# Mutating a minibinder against a DUF6429 domain-containing protein

The target is a DUF6429 domain-containing protein.

Target sequence: MEKEDLKEEIKELTLMLLYLTSWKENEFGIQYLRSWKGYGFGILNELTEEDLIPGSHRSKSVMIADEGIKNARESLKQYDMTEQ

Starting binder sequence: SKKDKVNYKSPTEVADVLKILKKVIKILKEVAKFASKRIRRLVRRLLKKVDKAQKKLKNYKKYTNDELGETMLDVGDILSELGQIVDAADAELN

Backbone model:
């Protein structure tokens, strides 16, 4: 059984959703992406620990770091290749 | 609001979220193969939520941007619930 593989897939899907629902924000002249924190805390904590979605626990949103954006885009390409 | 900056009514956006939901279905079917009656009931219930979200997204032109934004939050809840089902199914095997 591959619980860890399934959890990793769910984490990837969550990051893809965060990216797809993100908006641009400008802070101190730097543009970056933010998304909503409407999701389960366990999955978001793991993504935060990997530095893919840094953010404050008090905020309703998270920032998506450049590596998180890269990972989301790569996952989206893989889904296109495996779809019929 | 922040939702007003995101255009959820894009065909590309909708198609990408539908890909997420297709993968959710695949994971649920894998979990159901080895699951108890209790877990299979949870899987069936979540599949109904997925179907509802898929129908809205396939009909996205019919809905406002705010309504589709709510659907995106529902997809997030689906992903969270999927993680909980995987955890519960694994706990029953051990």
């Amino acid at each position: 059984m591959e619980k860890e593989d399934l959890k990793e897939e769910i984490k990837e899907l969550t990051l893809m959703l965060l990216y797809l629902t993100s908006w641009k924000e400008n802070e101190f002249g730097i543009q970056y992406l933010r998304s909503w924190k409407g999701y389960g805390f366990g999955i978001l904590n793991e993504l935060t620990e990997e530095d893919l979605i840094p953010g404050s626990h008090r905020s309703k949103s998270v920032m998506i770091a450049d590596e998180g954006i890269k990972n989301a885009r790569e996952s989206l390409k893989q889904y296109d290749m495996t779809e019929q | 609001s922040k939702k007003d900056k995101v255009n959820y009514k894009s065909p590309t956006e909708v198609a990408d979220v539908l890909k997420i939901l297709k993968k959710v279905i695949k994971i649920l079917k894998e979990v159901a193969k080895f699951a108890s009656k209790r877990i299979r009931r949870l899987v069936r219930r979540l599949l109904k939520k997925v179907d509802k979200a898929q129908k809205k997204l396939k009909n996205y032109k019919k809905y406002t941007n705010d309504e589709l934004g709510e659907t995106m939050l529902d997809v997030g809840d689906i992903l969270s619930e999927l993680g909980q089902i995987v955890d519960a199914a694994d706990a029953e095997l051990n």

All structures and outcomes here are predicted by a model rather than measured, so real binding may differ.

Trial 1. The first mutation is Ile20 to Gly, in the binder's first helix, where the isoleucine rests against the target's Leu13, Met16 and Leu17. The change is predicted to be severely damaging, and the starting sequence remains the working design. The binder can no longer be placed on the target with confidence. Glycine probably leaves this hydrophobic patch uncovered, and its flexibility may also weaken the helix.

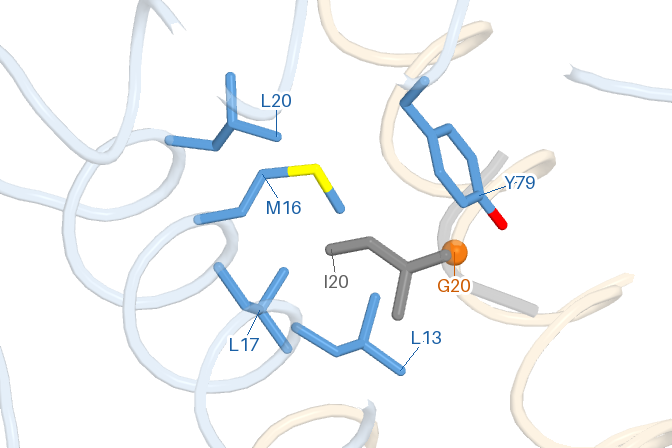
Ile20 to Gly, with the old side chain in gray, the new residue in orange and target residues, including Leu13, Met16 and Leu17, in blue. Each close-up shows one of several predicted models, with close polar atoms joined by dashes; only those that persist from model to model count as bonds in the text.

Trial 2. Ser80 to Asp changes a residue in the binder's third helix that only grazes the target's Gly40. The modelled interface improves greatly, and the mutation enters the working design. The aspartate sits against Gly40 and hydrogen bonds to the backbone of the target's Gly42 and Ile43. These residues begin a helix, where backbone NH groups often lack partners, so a carboxylate likely suits the spot by capping them.

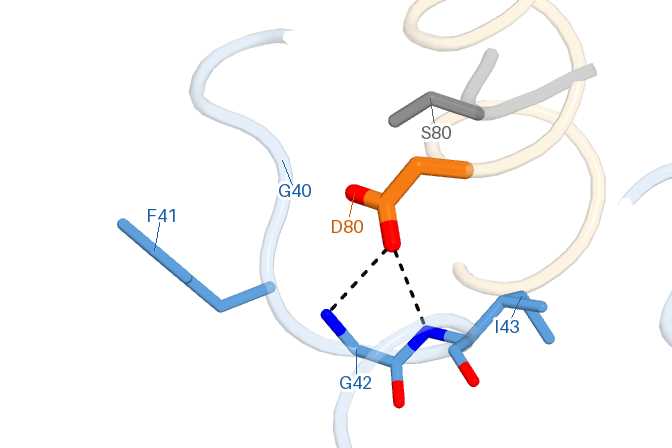
Ser80 to Asp beside the target's Gly40, Phe41, Gly42 and Ile43.

Trial 3. One turn earlier on the same helix, Asp77 to Gln replaces a side chain in light contact with the target's loop from Gly38 to Gly40. This is computed to be unfavorable, so Asp77 stays. The glutamine lies against target Tyr39 and binder Lys23 gains a salt bridge to target Glu9, while binder Leu73 loses touch with target Lys37. These shifts do not clearly explain the result.

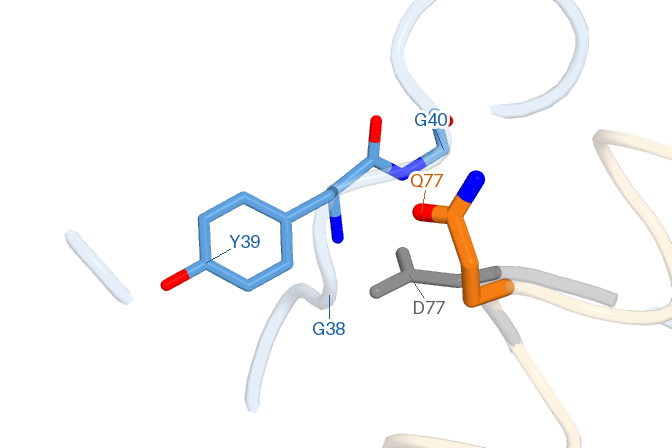
Asp77 to Gln beside the target's Gly38, Tyr39 and Gly40.

Trial 4. Glu13 to Lys and Asp80 to His are made together. The binder's Glu13, in the first helix, touches target Leu20, and its Asp80 bonds to the backbone of target Gly42 and Ile43. The pair is expected to hurt and is not kept. Lysine adds a hydrogen bond to the Leu20 backbone, but histidine makes neither of the aspartate's bonds. The lost helix cap is a plausible cause, though the two effects are not separated.

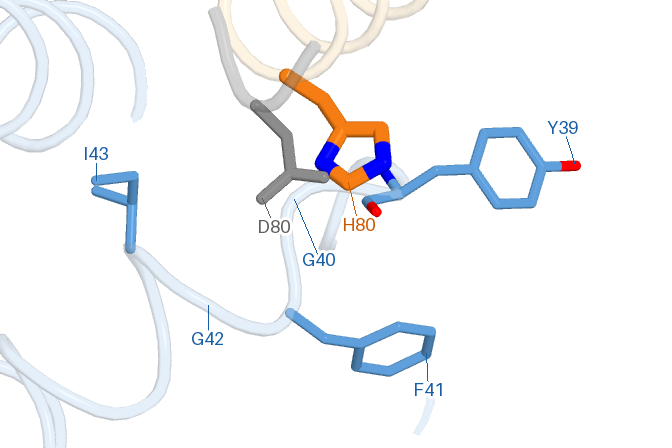
Asp80 to His with the target's residues from Tyr39 to Ile43.

Trial 5. Leu79 to Gly alters a third-helix residue that nestles among the target's Ile10, Leu13, Thr14 and Leu17. The modelled interface deteriorates sharply, and Leu79 is retained. No reliable arrangement of the complex emerges. The leucine spans about two turns of a target helix, so removing its side chain probably opens a cavity in the hydrophobic center of the interface.

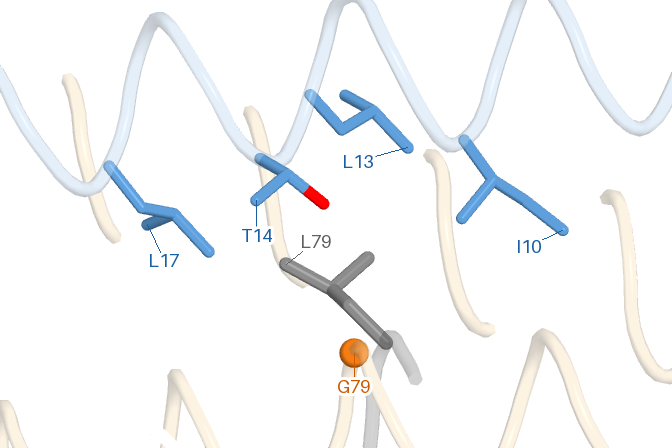
Leu79 to Gly facing the target's Ile10, Leu13, Thr14 and Leu17.

Trial 6. Leu79 to His is paired with Leu82 to Ile. Both binder leucines touch target Ile10, and Leu79 also reaches target Leu13, Thr14 and Leu17. The combination is computed to be highly unfavorable and is dropped. The model cannot settle on how the chains meet. A polar histidine may fit poorly on this largely nonpolar surface, although the differently branched isoleucine could contribute too.

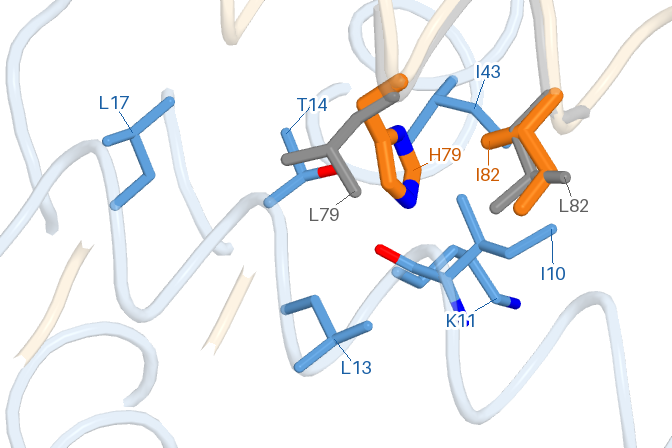
Leu79 to His and Leu82 to Ile, overlaid on the working design's pose, near the target's Ile10, Leu13, Thr14 and Leu17.

Trial 7. Gly76 to Gln puts a side chain at a third-helix position that just brushes target Leu17. It is predicted to be advantageous and joins the working design. The glutamine lies along Leu17 and hydrogen bonds to the backbone of target Trp36 and Gly38. It probably suits this boundary because its methylene groups can cover a hydrophobic residue while its amide reaches the polar backbone of the loop.

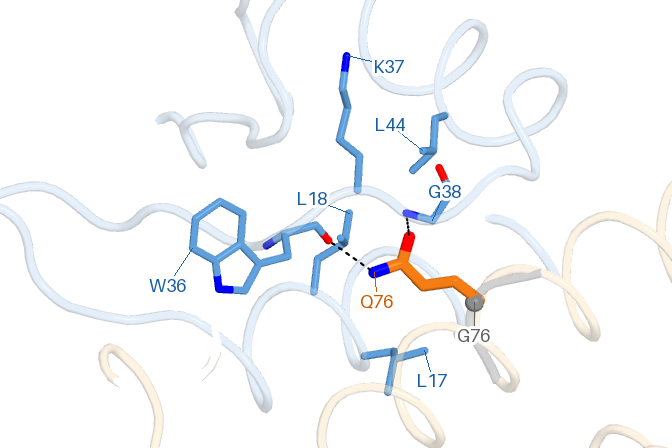
Gly76 to Gln among the target's Leu17, Leu18, Trp36, Lys37, Gly38 and Leu44.

Trial 8. Lys19 to Arg, in the first helix, comes with Leu82 to Tyr, in the third. The lysine bonds to the backbone of the target's own Asp80 and touches its Met81, while the leucine meets target Ile10. Together they are expected to hurt, and neither is kept. Arginine forms a salt bridge with target Asp80 and tyrosine stays on Ile10, but binder Asp16 loses its contacts with target Met81 and Thr82. Disturbing the target's tail may cost more than the salt bridge returns, or the bulkier tyrosine may be responsible.

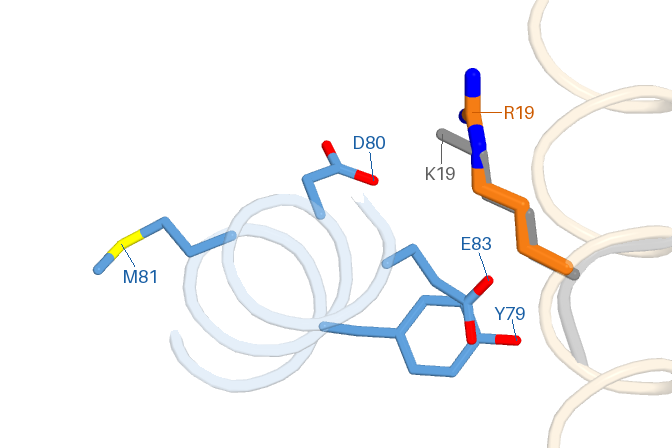
Lys19 to Arg near the target's Tyr79, Asp80, Met81 and Glu83.

Trial 9. Glu13 to Leu and Asp16 to Asn replace two acidic residues in the binder's first helix. Glu13 touches target Leu20 and Gln84, while Asp16 touches target Leu20, Met81 and Thr82 and bonds to the Thr82 backbone. The modelled interface improves, and both mutations are carried forward. The leucine covers target Leu20 and Thr21, and the asparagine preserves the backbone bond. Better nonpolar contact and less negative charge near the target's acidic tail are both plausible reasons, and neither mutation can be credited alone.

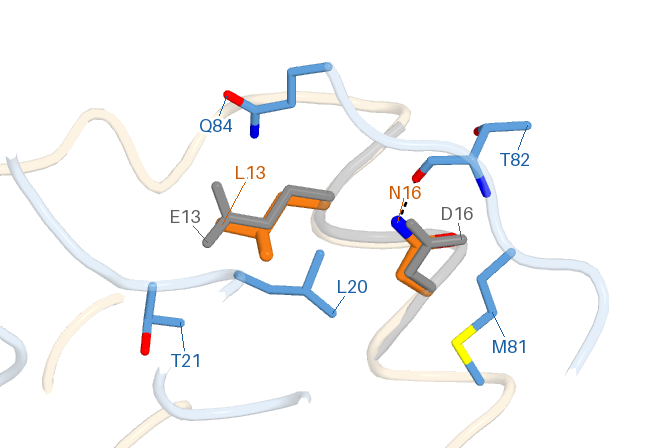
Glu13 to Leu and Asp16 to Asn with the target's Leu20, Thr21, Met81, Thr82 and Gln84.

Trial 10. Ile20 to Arg changes the first-helix residue that now sits on target Leu13 and Leu17. This is computed to be strongly unfavorable, so the isoleucine stays. Arginine reaches target Met16 and Tyr79 and forms a salt bridge with target Asp80, but leaves Leu17. Taken with the glycine variant, this suggests that the site needs compact hydrophobic bulk, which a new charge pair cannot replace.

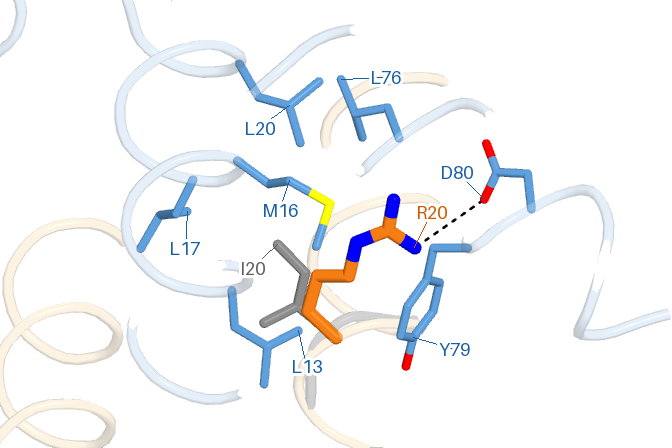
Ile20 to Arg among the target's Leu13, Met16, Leu17, Tyr79 and Asp80.

Trial 11. Ile27 to His is combined with Gln76 to Trp. The first-helix isoleucine contacts target Leu6 and Glu9, and the glutamine bonds to the backbone of target Trp36 and Gly38. The pair is predicted to be damaging and is set aside. Histidine gains a hydrogen bond to Glu9. Tryptophan touches target Thr14, Leu18, Ile43 and Leu44 and bonds to the Gly40 backbone, but gives up both of the glutamine's bonds. Wider contact may not make up for those, though the histidine could also carry a cost.

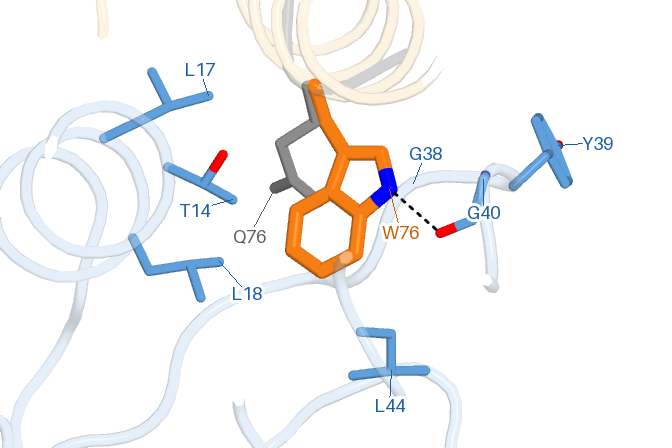
Gln76 to Trp with the target's Thr14, Leu17, Leu18, Gly38, Gly40 and Leu44.

Trial 12. Asn16 to Ser and Gln76 to Leu change two binder residues that hydrogen bond to the target's backbone, the first at Thr82 and the second at Trp36 and Gly38. The modelled interface deteriorates markedly, and the working design stands. Serine keeps its bond but loses contact with target Leu20 and Met81. Leucine finds hydrophobic partners in target Leu17, Leu18 and Leu44, yet its side chain cannot bond to the loop, and binder Asp77 lets go of target Tyr39. A looser hold on the loop, the tail or both is the likely cause.

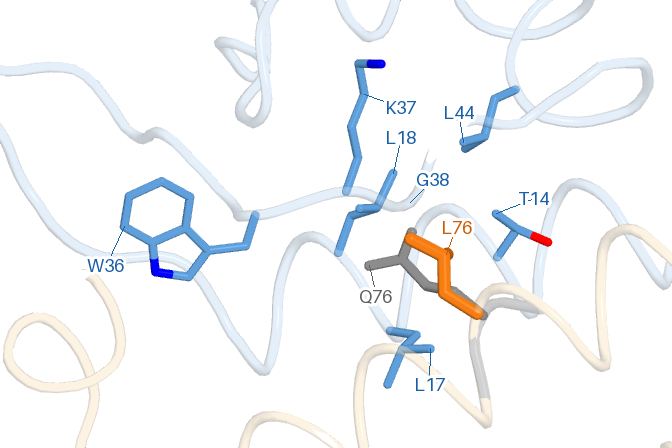
Gln76 to Leu with the target's Leu17, Leu18, Trp36, Lys37, Gly38 and Leu44.

Trial 13. Lys19 to Phe accompanies Leu79 to Asp. The binder's lysine contacts target Asp80 and Met81, and its leucine rests on target Ile10, Leu13 and Thr14. These mutations are expected to hurt and are not adopted. Phenylalanine lies against target Tyr79 and Met81 without the lysine's backbone bond. Aspartate hydrogen bonds to Thr14 but leaves Ile10 and Leu13. That fits a preference for a hydrophobic residue at binder position 79, although the phenylalanine's share is unknown.

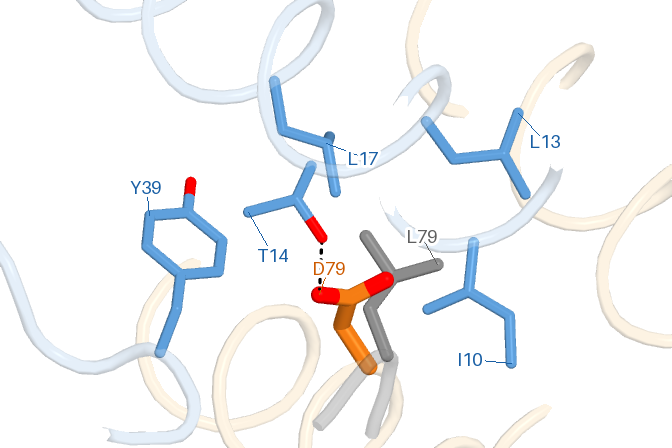
Leu79 to Asp facing the target's Ile10, Leu13, Thr14, Leu17 and Tyr39.

Trial 14. Leu73 to Met and Asp80 to Thr both fall in the binder's third helix. The leucine touches target Trp36 and Gly38, and the aspartate bonds to the backbone of target Gly42 and Ile43. The result is computed to be unfavorable, and both are discarded. Methionine stays on Trp36 and picks up target Lys37, while threonine only leans on target Gly40. As with histidine at this position, the missing capping bonds are the likeliest explanation.

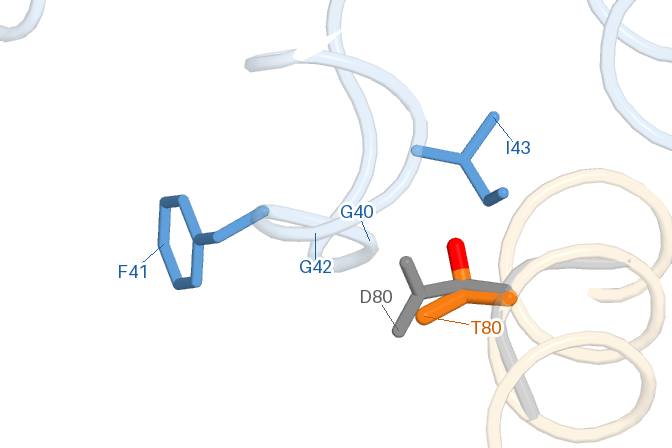
Asp80 to Thr beside the target's Gly40, Phe41, Gly42 and Ile43.

Trial 15. Asp77 to Lys is made with Gly83 to Asp, also in the third helix. By now binder Asp77 bonds to the backbone of target Tyr39 and Gly40, while Gly83 scarcely reaches target Lys7, Ile10 and Ile43. The pair is predicted to be tolerated, with no clear gain, so the working design is unchanged. Lysine trades the backbone bonds for contact with target Phe41. The new aspartate forms a salt bridge with Lys7 but sits near the target's negatively charged Glu46. Gains and losses may cancel, or neither position may matter much here.

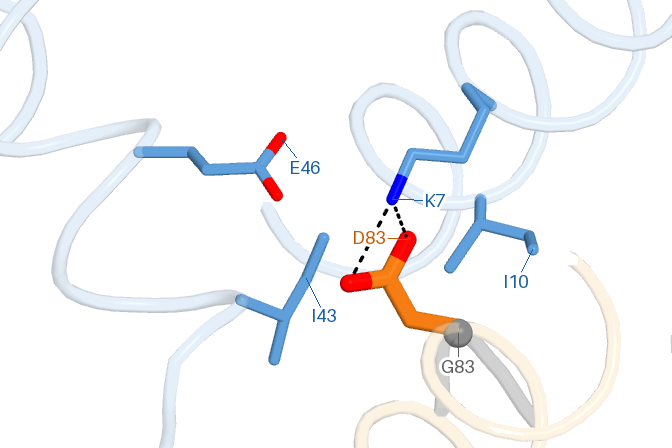
Gly83 to Asp among the target's Lys7, Ile10, Ile43 and Glu46.

Trial 16. Gly83 to Trp places a large ring where the binder only skims target Lys7, Ile10 and Ile43. The effect is computed to be about neutral, and glycine stays. Tryptophan contacts all three, plus target Lys11 and Glu46. Meanwhile binder Leu79 loses target Ile10, and binder Asp87 loses its salt bridge to target Lys3. There appears to be room here, but filling it may come at the expense of neighboring contacts.

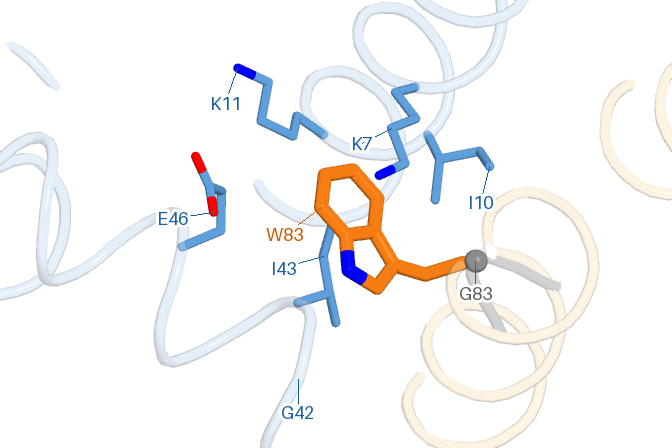
Gly83 to Trp among the target's Lys7, Ile10, Lys11, Ile43 and Glu46.

Trial 17. Asp77 to Lys and Asp80 to Thr replace the two binder aspartates that bond to the target's backbone between Tyr39 and Ile43. The modelled interface deteriorates, so both aspartates remain. Lysine finds no consistent partner, and threonine touches target Gly40 without hydrogen bonding. Because the same lysine is tolerated in trial 15 and both variants with this threonine fall behind, position 80 is the likelier source of the loss.

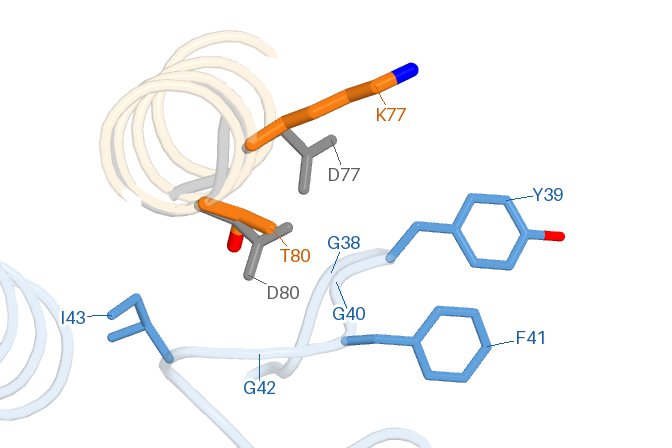
Asp77 to Lys and Asp80 to Thr along the target's residues from Gly38 to Ile43.

Trial 18. Lys3 to Phe is paired with Gly83 to Asp. The binder's Lys3, in its opening loop, has no lasting contact with the target, and Gly83 lies just within reach of target Lys7, Ile10 and Ile43. The pair is expected neither to help nor to hurt, and is left out. Phenylalanine meets target Trp36, while binder Val6 loses target Thr21. The aspartate again lies between target Lys7 and Glu46, where attraction and repulsion may offset each other.

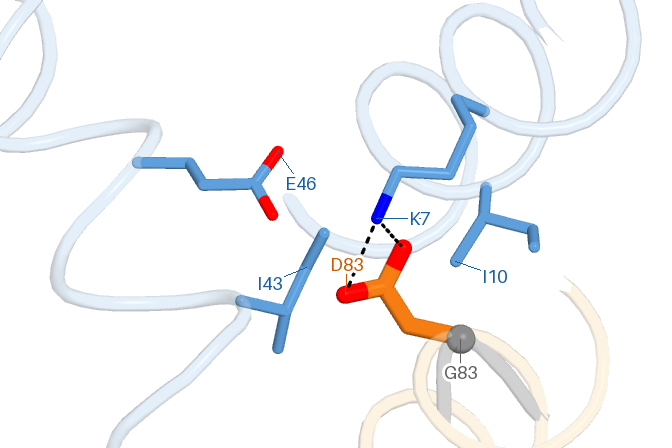
Gly83 to Asp with the target's Lys7, Ile10, Ile43 and Glu46.

Trial 19. Lys23 to Ser shortens a first-helix side chain that lies across target Leu13 and Tyr79. The mutation is predicted to be tolerated but offers no advantage, and the lysine is kept. Serine still touches Leu13 and no longer reaches Tyr79, which suggests that the contact with this tyrosine contributes little.

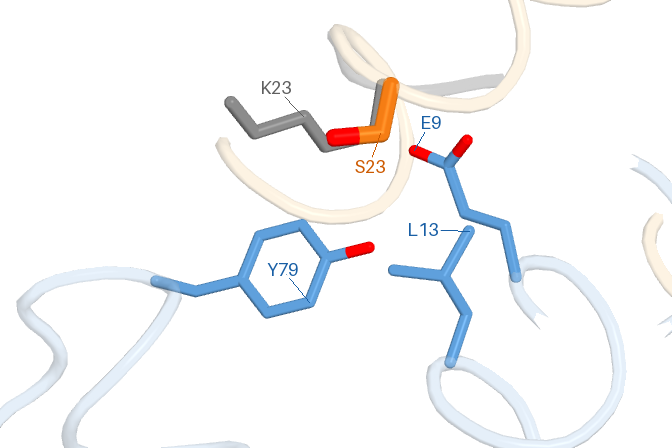
Lys23 to Ser near the target's Glu9, Leu13 and Tyr79.

The best design overall is the working design from trial 9, which carries Glu13 to Leu, Asp16 to Asn, Gly76 to Gln and Ser80 to Asp. It is computed to be far more favorable than the start, and its interface is predicted with confidence.

Final binder sequence: SKKDKVNYKSPTLVANVLKILKKVIKILKEVAKFASKRIRRLVRRLLKKVDKAQKKLKNYKKYTNDELGETMLDVQDILDELGQIVDAADAELN

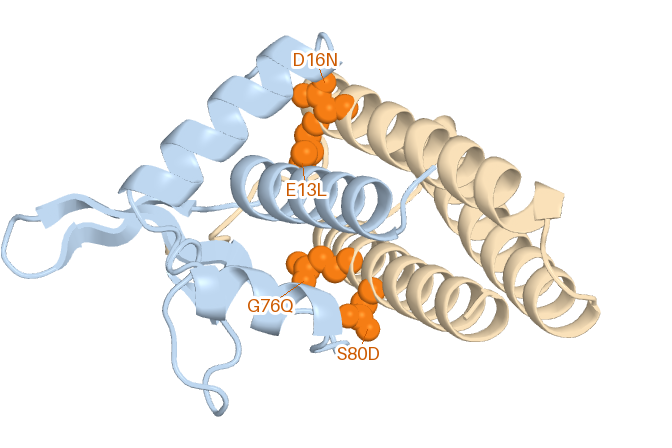
The whole final complex, with the target in pale blue, the binder in pale orange and side chains that differ from the start as orange spheres.

Against this target, the predictions favor a hydrophobic center bordered by hydrogen bonds to exposed backbone. The binder's Ile20 and Leu79 form that center, covering the target's Ile10, Leu13, Thr14 and Leu17, and both positions appear to need aliphatic side chains. Beside them, the predictions favor aspartate at binder position 80, to cap the target helix at Gly42 and Ile43, and glutamine at 76, to reach the backbone of target Trp36 and Gly38. Leucine at binder position 13 and asparagine at 16 are favored as a pair near target Leu20 and the tail. The binder's Asp87 and Asp90 add modelled salt bridges to target lysines, though no trial tests them.

The predictions argue against glycine or charged residues at binder positions 20 and 79. They also disfavor every variant that gives up the backbone bonds of Gln76 or Asp80, although each of those carries a second mutation. Glutamine is disfavored at binder position 77, while positions 23 and 83 accept the changes tried without benefit. An added salt bridge or a larger side chain is no guarantee of better predicted binding, especially when it displaces the hydrophobic center or the backbone bonds beside it.